# A nanobody against an ANTAR domain-containing protein

The target was an ANTAR domain-containing protein from Amycolatopsis thailandensis.

Target sequence: MHRPDPSGLIEQAKGMIMLMCTCDAEQAFAALREVSRHTQVTLHDVADVIVASGTRTVLTTVDEDTARRIRREVRLRIFGAFEK

Starting nanobody, numbered sequentially along the chain: QVQLQESGGGLVQAGGSLRLSCAASGRTSSLYVMGWFRQAPGKEREFVAAIILGDGETKYVDSVKGRFTISRDNSKNTVYLEMNSLKPEDTAVYYCGAAPLGSPRFREPENVSYWGQGTQVTVSS

Predicted starting complex, target first:
Amino acid sequence: MHRPDPSGLIEQAKGMIMLMCTCDAEQAFAALREVSRHTQVTLHDVADVIVASGTRTVLTTVDEDTARRIRREVRLRIFGAFEK
Amino acid sequence: QVQLQESGGGLVQAGGSLRLSCAASGRTSSLYVMGWFRQAPGKEREFVAAIILGDGETKYVDSVKGRFTISRDNSKNTVYLEMNSLKPEDTAVYYCGAAPLGSPRFREPENVSYWGQGTQVTVSS
């Protein structure tokens, strides 16, 4: 089974973040890098989890424990300016 | 790369009103959230209010809800804090803060990327 093109998923995730957060592409990419750094997971896998959350029922690149860690960091760093 | 300048502080009697402004300059397109913190003598800097620049969502500390209003004017890269029904315990240096997307929990001062120099608000009884 082939993984999706890494750059394509990253661009899709950037686009989703730009729309949801009303930000530019540089900010969206920087936010993805922060999630990747804090989870120690590749940009591709972070992007896959983000895109899958909006469209898919099955992740192809990470196990469920890793996916939960990524979703937590996404919630905190991309959507969590007001989180406690 | 981003500079914040507060204005509008001063001396006011209890029950009075004051409007603070914070003008951002430099790479302001990088900013996602802006807000206000305050620091009274001998106390730690505490969160007051914040606004998400893109959609206008706001958050307030409980002690100012109903009395303070944060707003933004993105065309001027400026946020405002309208303070009504001021009390002596609101006396503090008020600091403007800002952060880009990717910084969590803006209410914690350690997560603020840029600070202004502060403006004194003094509420006399």

All structures and effects described here were computed, and none was measured by experiment.

## 1. L31I/L101P

The design carrying L31I/L101P was predicted to fall far short of the starting nanobody, the first running best. Binder Leu31 in CDR1 had only grazed target Gln27, whereas Leu101 in CDR3 had rested against target Cys21, Ala31 and Ile78. The variant had no reliable pose. Proline probably gave up nonpolar contact and constrained the loop, although the two substitutions were not separated.

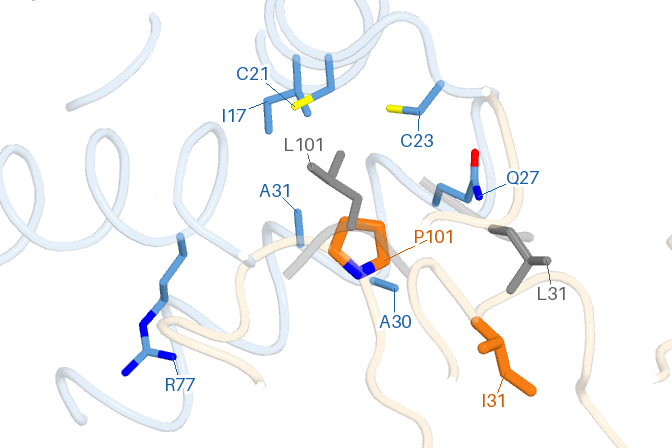
L31I/L101P near target Cys21, Gln27 and Ala31, with old side chains gray, new ones orange and target residues blue. These views use one predicted model apiece and draw its polar contacts as dashes; only those that persist from model to model count as bonds in the text.

## 2. G102S/P104T

In the model, G102S/P104T appeared to compromise binding severely. In CDR3, the backbone of Gly102 had hydrogen-bonded to target Arg77, and Pro104 had lain against target Leu76 and Arg77. The altered binder could not be placed with confidence. Glycine and proline have unusual backbone preferences, so replacing both may have reshaped the loop.

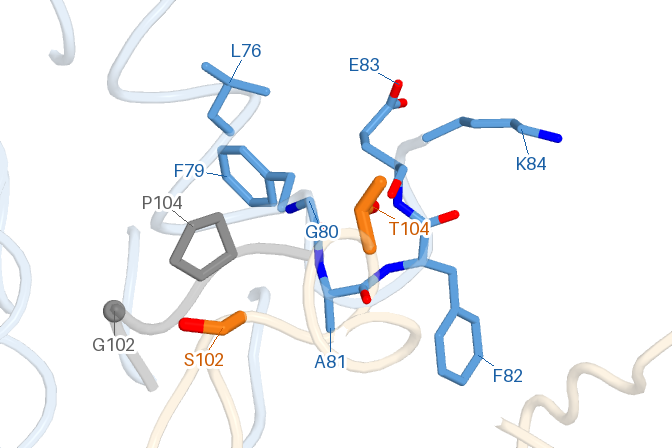
G102S/P104T laid onto the earlier pose, near target Leu76, Gly80 and Ala81.

## 3. G54D

With G54D, predicted binding was greatly weakened relative to the running best. Gly54 in CDR2 had made only glancing contact with target Thr22, yet no dependable complex emerged with aspartate. The position may have needed glycine's small size or conformational freedom.

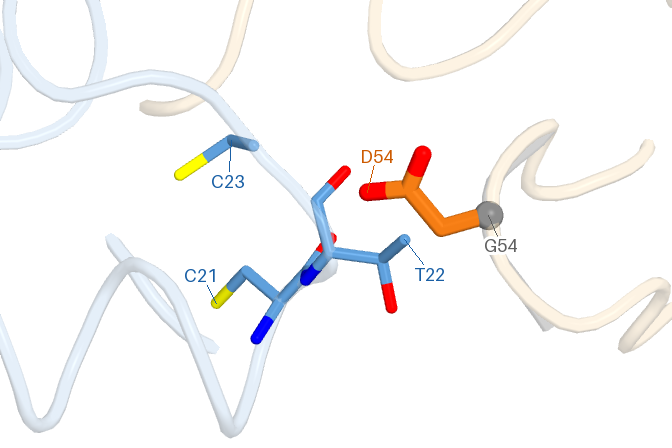
G54D laid onto the earlier pose, beside target Cys21, Thr22 and Cys23.

## 4. L101Y/F106E

Judged against the running best, L101Y/F106E conferred sharply diminished predicted binding. Binder Leu101 had occupied the nonpolar patch around target Ile78, and Phe106, also in CDR3, had shared a backbone hydrogen bond with target Ala81. The new binding geometry was uncertain. Either a bulky phenol at the patch or a new charge in the loop could have been responsible.

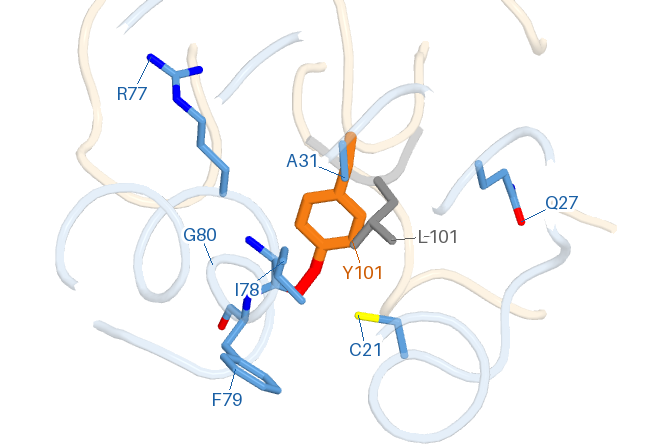
L101Y among target Cys21, Ala31, Arg77 and Ile78.

## 5. R105K

Computationally, the binder carrying R105K bound much less favorably than the running best. Arg105 in CDR3 had formed a backbone hydrogen bond with target Gly80 and lain along target Glu83 and Lys84. Lysine kept the charge but yielded no convincing pose, suggesting that arginine's reach or flat guanidinium group mattered.

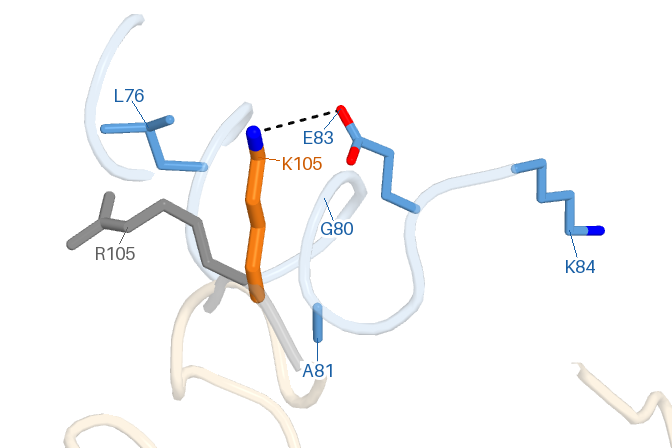
R105K near target Gly80, Glu83 and Lys84.

## 6. P104T

P104T alone was predicted to underperform the running best by a wide margin. The binder's proline ring had contacted target Leu76 and Arg77, and with threonine the complex was poorly defined. This substitution was thus damaging without G102S, whose own effect remained unknown.

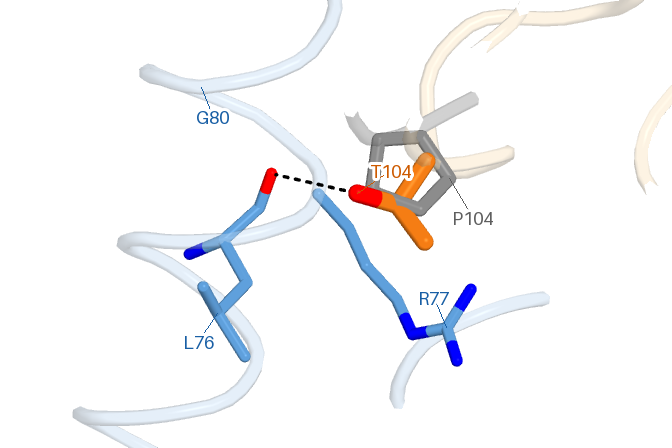
P104T beside target Leu76, Arg77 and Gly80.

## 7. G54V

According to the calculation, G54V appeared to impair binding heavily. Binder Gly54 had just brushed target Thr22, and valine, like aspartate, left no trustworthy pose. Similar results from a nonpolar and a charged residue pointed toward crowding or backbone strain in CDR2.

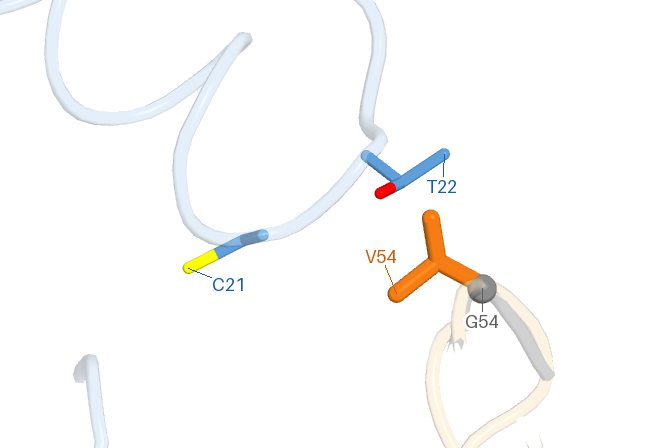
G54V laid onto the earlier pose, beside target Cys21 and Thr22.

## 8. I52V

For I52V, computed binding was far weaker than that of the running best. Ile52 in CDR2 had pressed against target Phe82, while the valine variant could not be positioned reliably. Valine is only one carbon smaller, so a close fit to the aromatic ring was probably important.

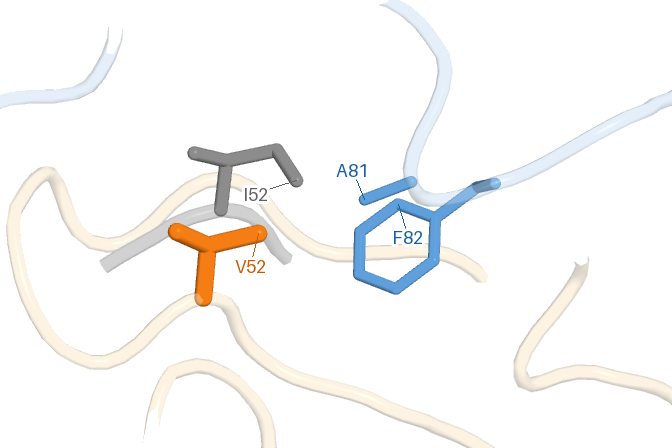
I52V next to target Ala81 and Phe82.

## 9. A50P/L101F

Set against the running best, A50P/L101F gave greatly reduced predicted binding. Ala50 in CDR2 had touched target Phe82, and binder Leu101 had fitted against target Cys21, Ala31 and Ile78. No credible arrangement was found afterward. Proline may have distorted its strand, or phenylalanine may have overfilled the patch.

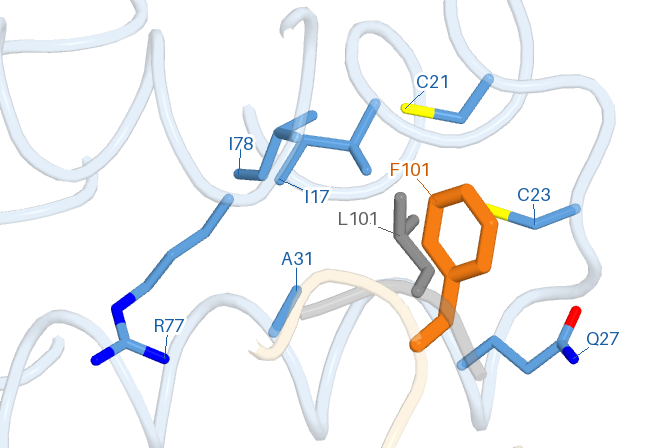
L101F among target Cys21, Cys23, Ala31 and Ile78.

## 10. E57R

In the computation, the binder carrying E57R bound more favorably than the running best, and the substitution was carried forward. Glu57 in CDR2 had leaned on target Phe82, whereas arginine only skimmed Phe82 and Glu83. Binder Val33 gained contact with Phe82, but binder Arg105 and Phe106 lost their backbone hydrogen bonds to target Gly80 and Ala81, and Arg105 its packing against Glu83.

These contacts did not readily explain the gain. Exchanging a negative charge for a positive one near target Glu83 may have helped.

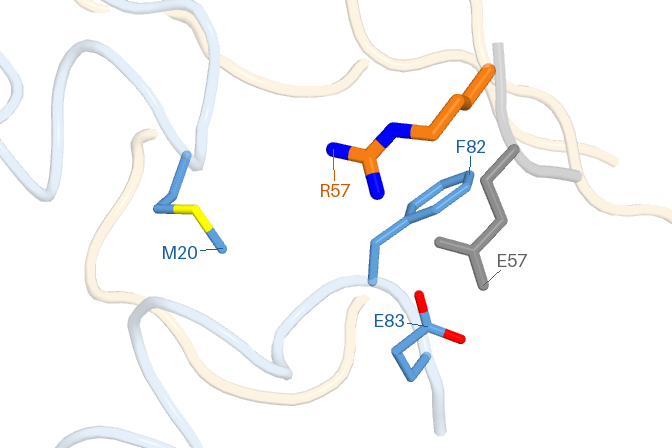
E57R near target Met20, Phe82 and Glu83.

## 11. S103E

S103E was predicted to perform far below the new running best. Ser103 in CDR3 had lightly touched target Leu76, Arg77 and Ala81. Although glutamate can pair with arginine, no secure pose resulted. A longer, charged side chain may have been hard to accommodate between binder Gly102 and Pro104.

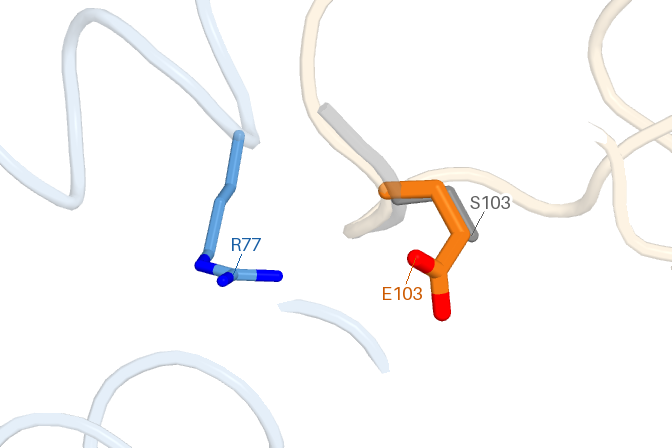
S103E beside target Arg77.

## 12. S29Y

As modelled, S29Y appeared to compromise binding. Ser29 in CDR1 had scarcely reached target Gln27, while tyrosine settled against target Glu26. The added contact did not account for the decline, though the ring might have hindered hydration of that carboxylate.

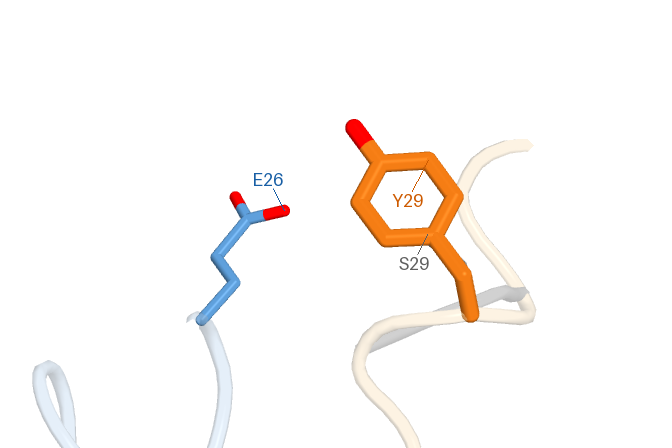
S29Y beside target Glu26.

## 13. D55S/S113T

With D55S/S113T, predicted binding was greatly improved, and both substitutions joined E57R in the running best. Asp55 in CDR2 had packed against and hydrogen-bonded to target Thr22, which serine hardly touched. Position 113 in CDR3 had no persistent target contact before or after.

Binder Arg105 and Phe106 recovered their backbone hydrogen bonds to target Gly80 and Ala81, and Arg105 again lay against Glu83, while binder Val33 lost its contact with Phe82. Loosening the hold on Thr22 may have let CDR3 seat better, but an indirect contribution from S113T could not be excluded.

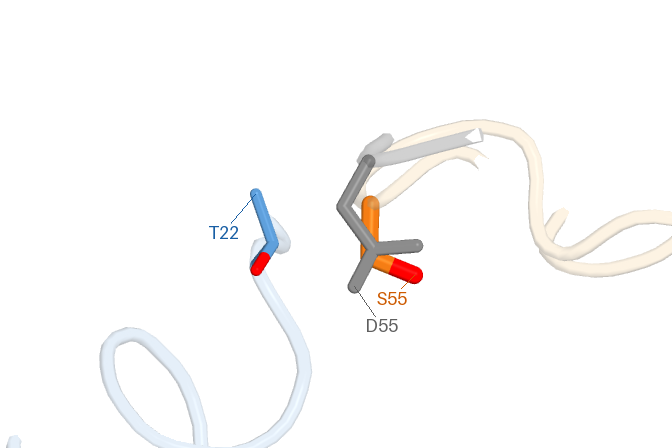
D55S beside target Thr22.

## 14. Y32H

Compared with the running best, Y32H conferred much poorer predicted binding. Tyr32 in CDR1 had packed against target Cys21, whereas histidine only brushed Cys21, Gln27 and Ala81. Binder Arg27 gained a salt bridge with target Glu26, and binder Arg105 a hydrogen bond to the backbone of target Lys84. Apparently these did not compensate for losing tyrosine.

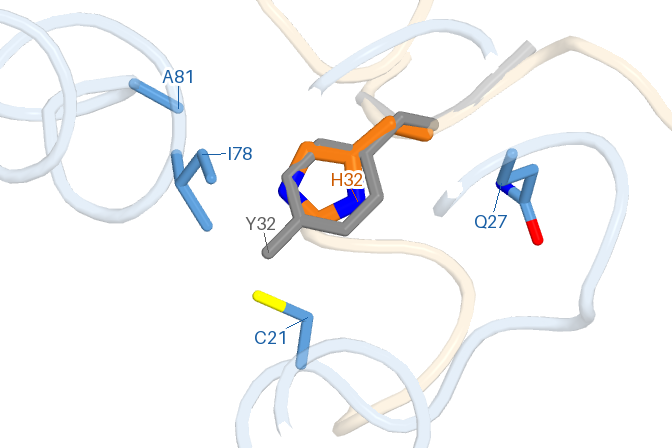
Y32H among target Cys21, Gln27, Ile78 and Ala81.

## 15. R57A/F106W

The binder carrying R57A/F106W was computed to bind far less favorably than the running best. Binder Arg57 had by now settled against target Phe82, which alanine barely reached. Binder Trp106 kept the backbone hydrogen bond to target Ala81, but neighboring Arg107 lost its packing against target Lys84. Reduced cover of Phe82, the lost charge or the larger ring could each have contributed.

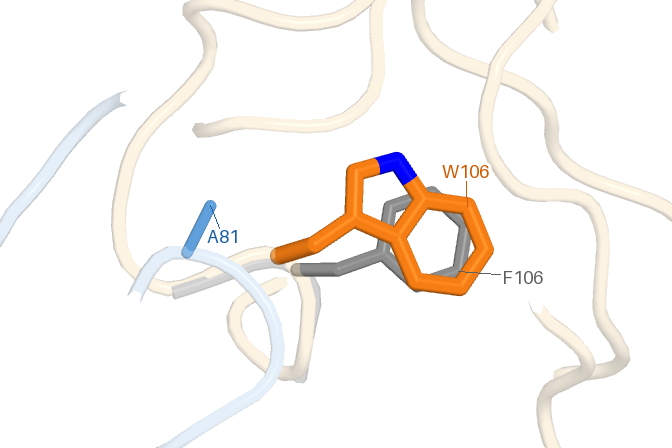
F106W beside target Ala81.

## 16. S103M

S103M was predicted to underperform the running best. Both serine and methionine at this CDR3 position made only marginal contact with target Arg77 and Ala81, so the contacts offered no explanation. Together with S103E, the result suggested a preference for a small residue.

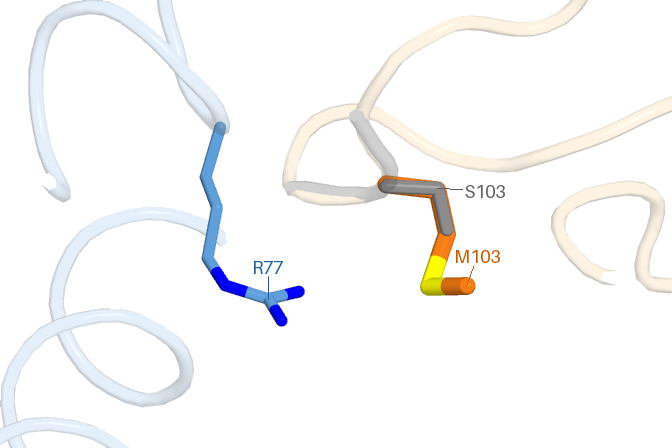
S103M beside target Arg77.

## 17. P104G

In the prediction, P104G appeared to weaken binding drastically. Binder Pro104 had sat against target Leu76 and Arg77, while glycine merely grazed these residues, Gly80 and Ala81. Binder Arg105 lost its backbone hydrogen bond with target Gly80 and gained a bond to the backbone of Lys84. As with threonine, the loop probably missed proline's combination of packing and rigidity.

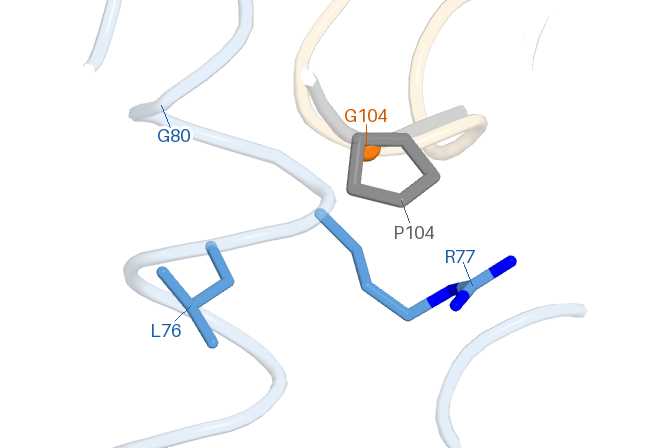
P104G near target Leu76, Arg77 and Gly80.

## 18. Y32F

For Y32F, modelled binding was much weaker than in the running best. The binder's phenylalanine packed against target Cys21 as tyrosine had, leaving the loss unexplained by contacts. The missing hydroxyl may have supported the loop's conformation or solvation.

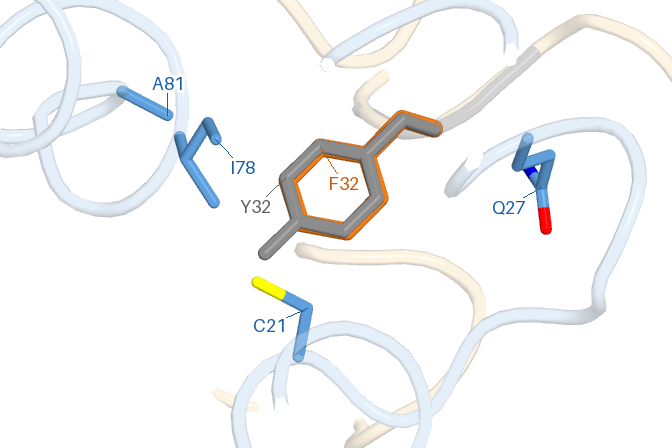
Y32F among target Cys21, Gln27, Ile78 and Ala81.

## 19. Y32L/I51F

Judged against the running best, Y32L/I51F brought a steep fall in predicted binding. Binder Tyr32 had rested on target Cys21, and Ile51 in CDR2 had made slight contact with target Phe82. The variant had no well-defined pose. Earlier results made the loss of tyrosine a plausible cause, though added bulk at position 51 may also have mattered.

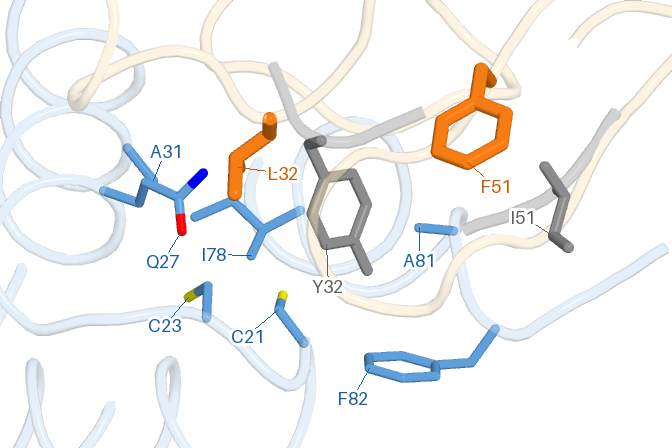
Y32L/I51F near target Cys21, Ile78 and Phe82.

## The final design and the target's preferences

The best overall was design 13, carrying D55S/E57R/S113T. It was predicted to bind far better than the starting nanobody, with a confidently modelled interface.

Final sequence: QVQLQESGGGLVQAGGSLRLSCAASGRTSSLYVMGWFRQAPGKEREFVAAIILGSGRTKYVDSVKGRFTISRDNSKNTVYLEMNSLKPEDTAVYYCGAAPLGSPRFREPENVTYWGQGTQVTVSS

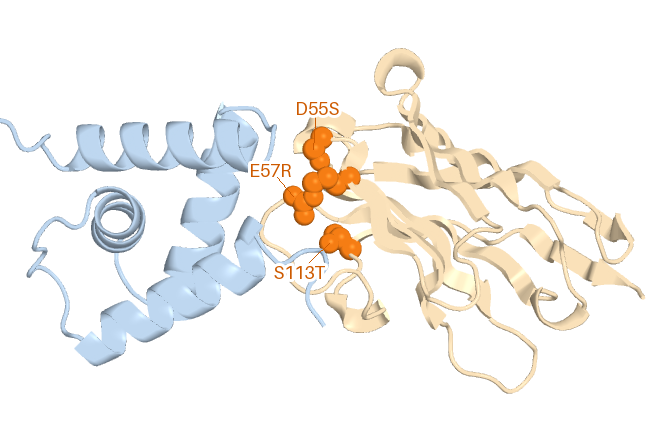
The final complex, with the target pale blue, the binder pale orange and the D55S/E57R/S113T side chains as orange spheres.

The predictions favored a CDR3 that followed the target backbone closely, with Gly102, Arg105 and Phe106 making main-chain hydrogen bonds to target Arg77, Gly80 and Ala81, respectively. Proline was preferred at binder position 104, against target Leu76 and Arg77, as were small serine at 103 and arginine over lysine at 105. Binder Leu101 covered target Cys21, Cys23, Ala31 and Ile78, though its replacements were only tested in pairs. Tyrosine at binder position 32, also against Cys21, surpassed even phenylalanine.

Around target Phe82, the models favored close packing by binder Ala50, Ile52, Arg57 and Lys59, with isoleucine over valine at 52 and arginine over glutamate at 57. Glycine was preferred at binder position 54, and Ser55 and Thr113 were favored as a pair. The predictions argued against enlarging binder residues 29, 54 and 103, removing the CDR3 proline, or assuming that a chemically similar side chain would serve at 32, 52 or 105.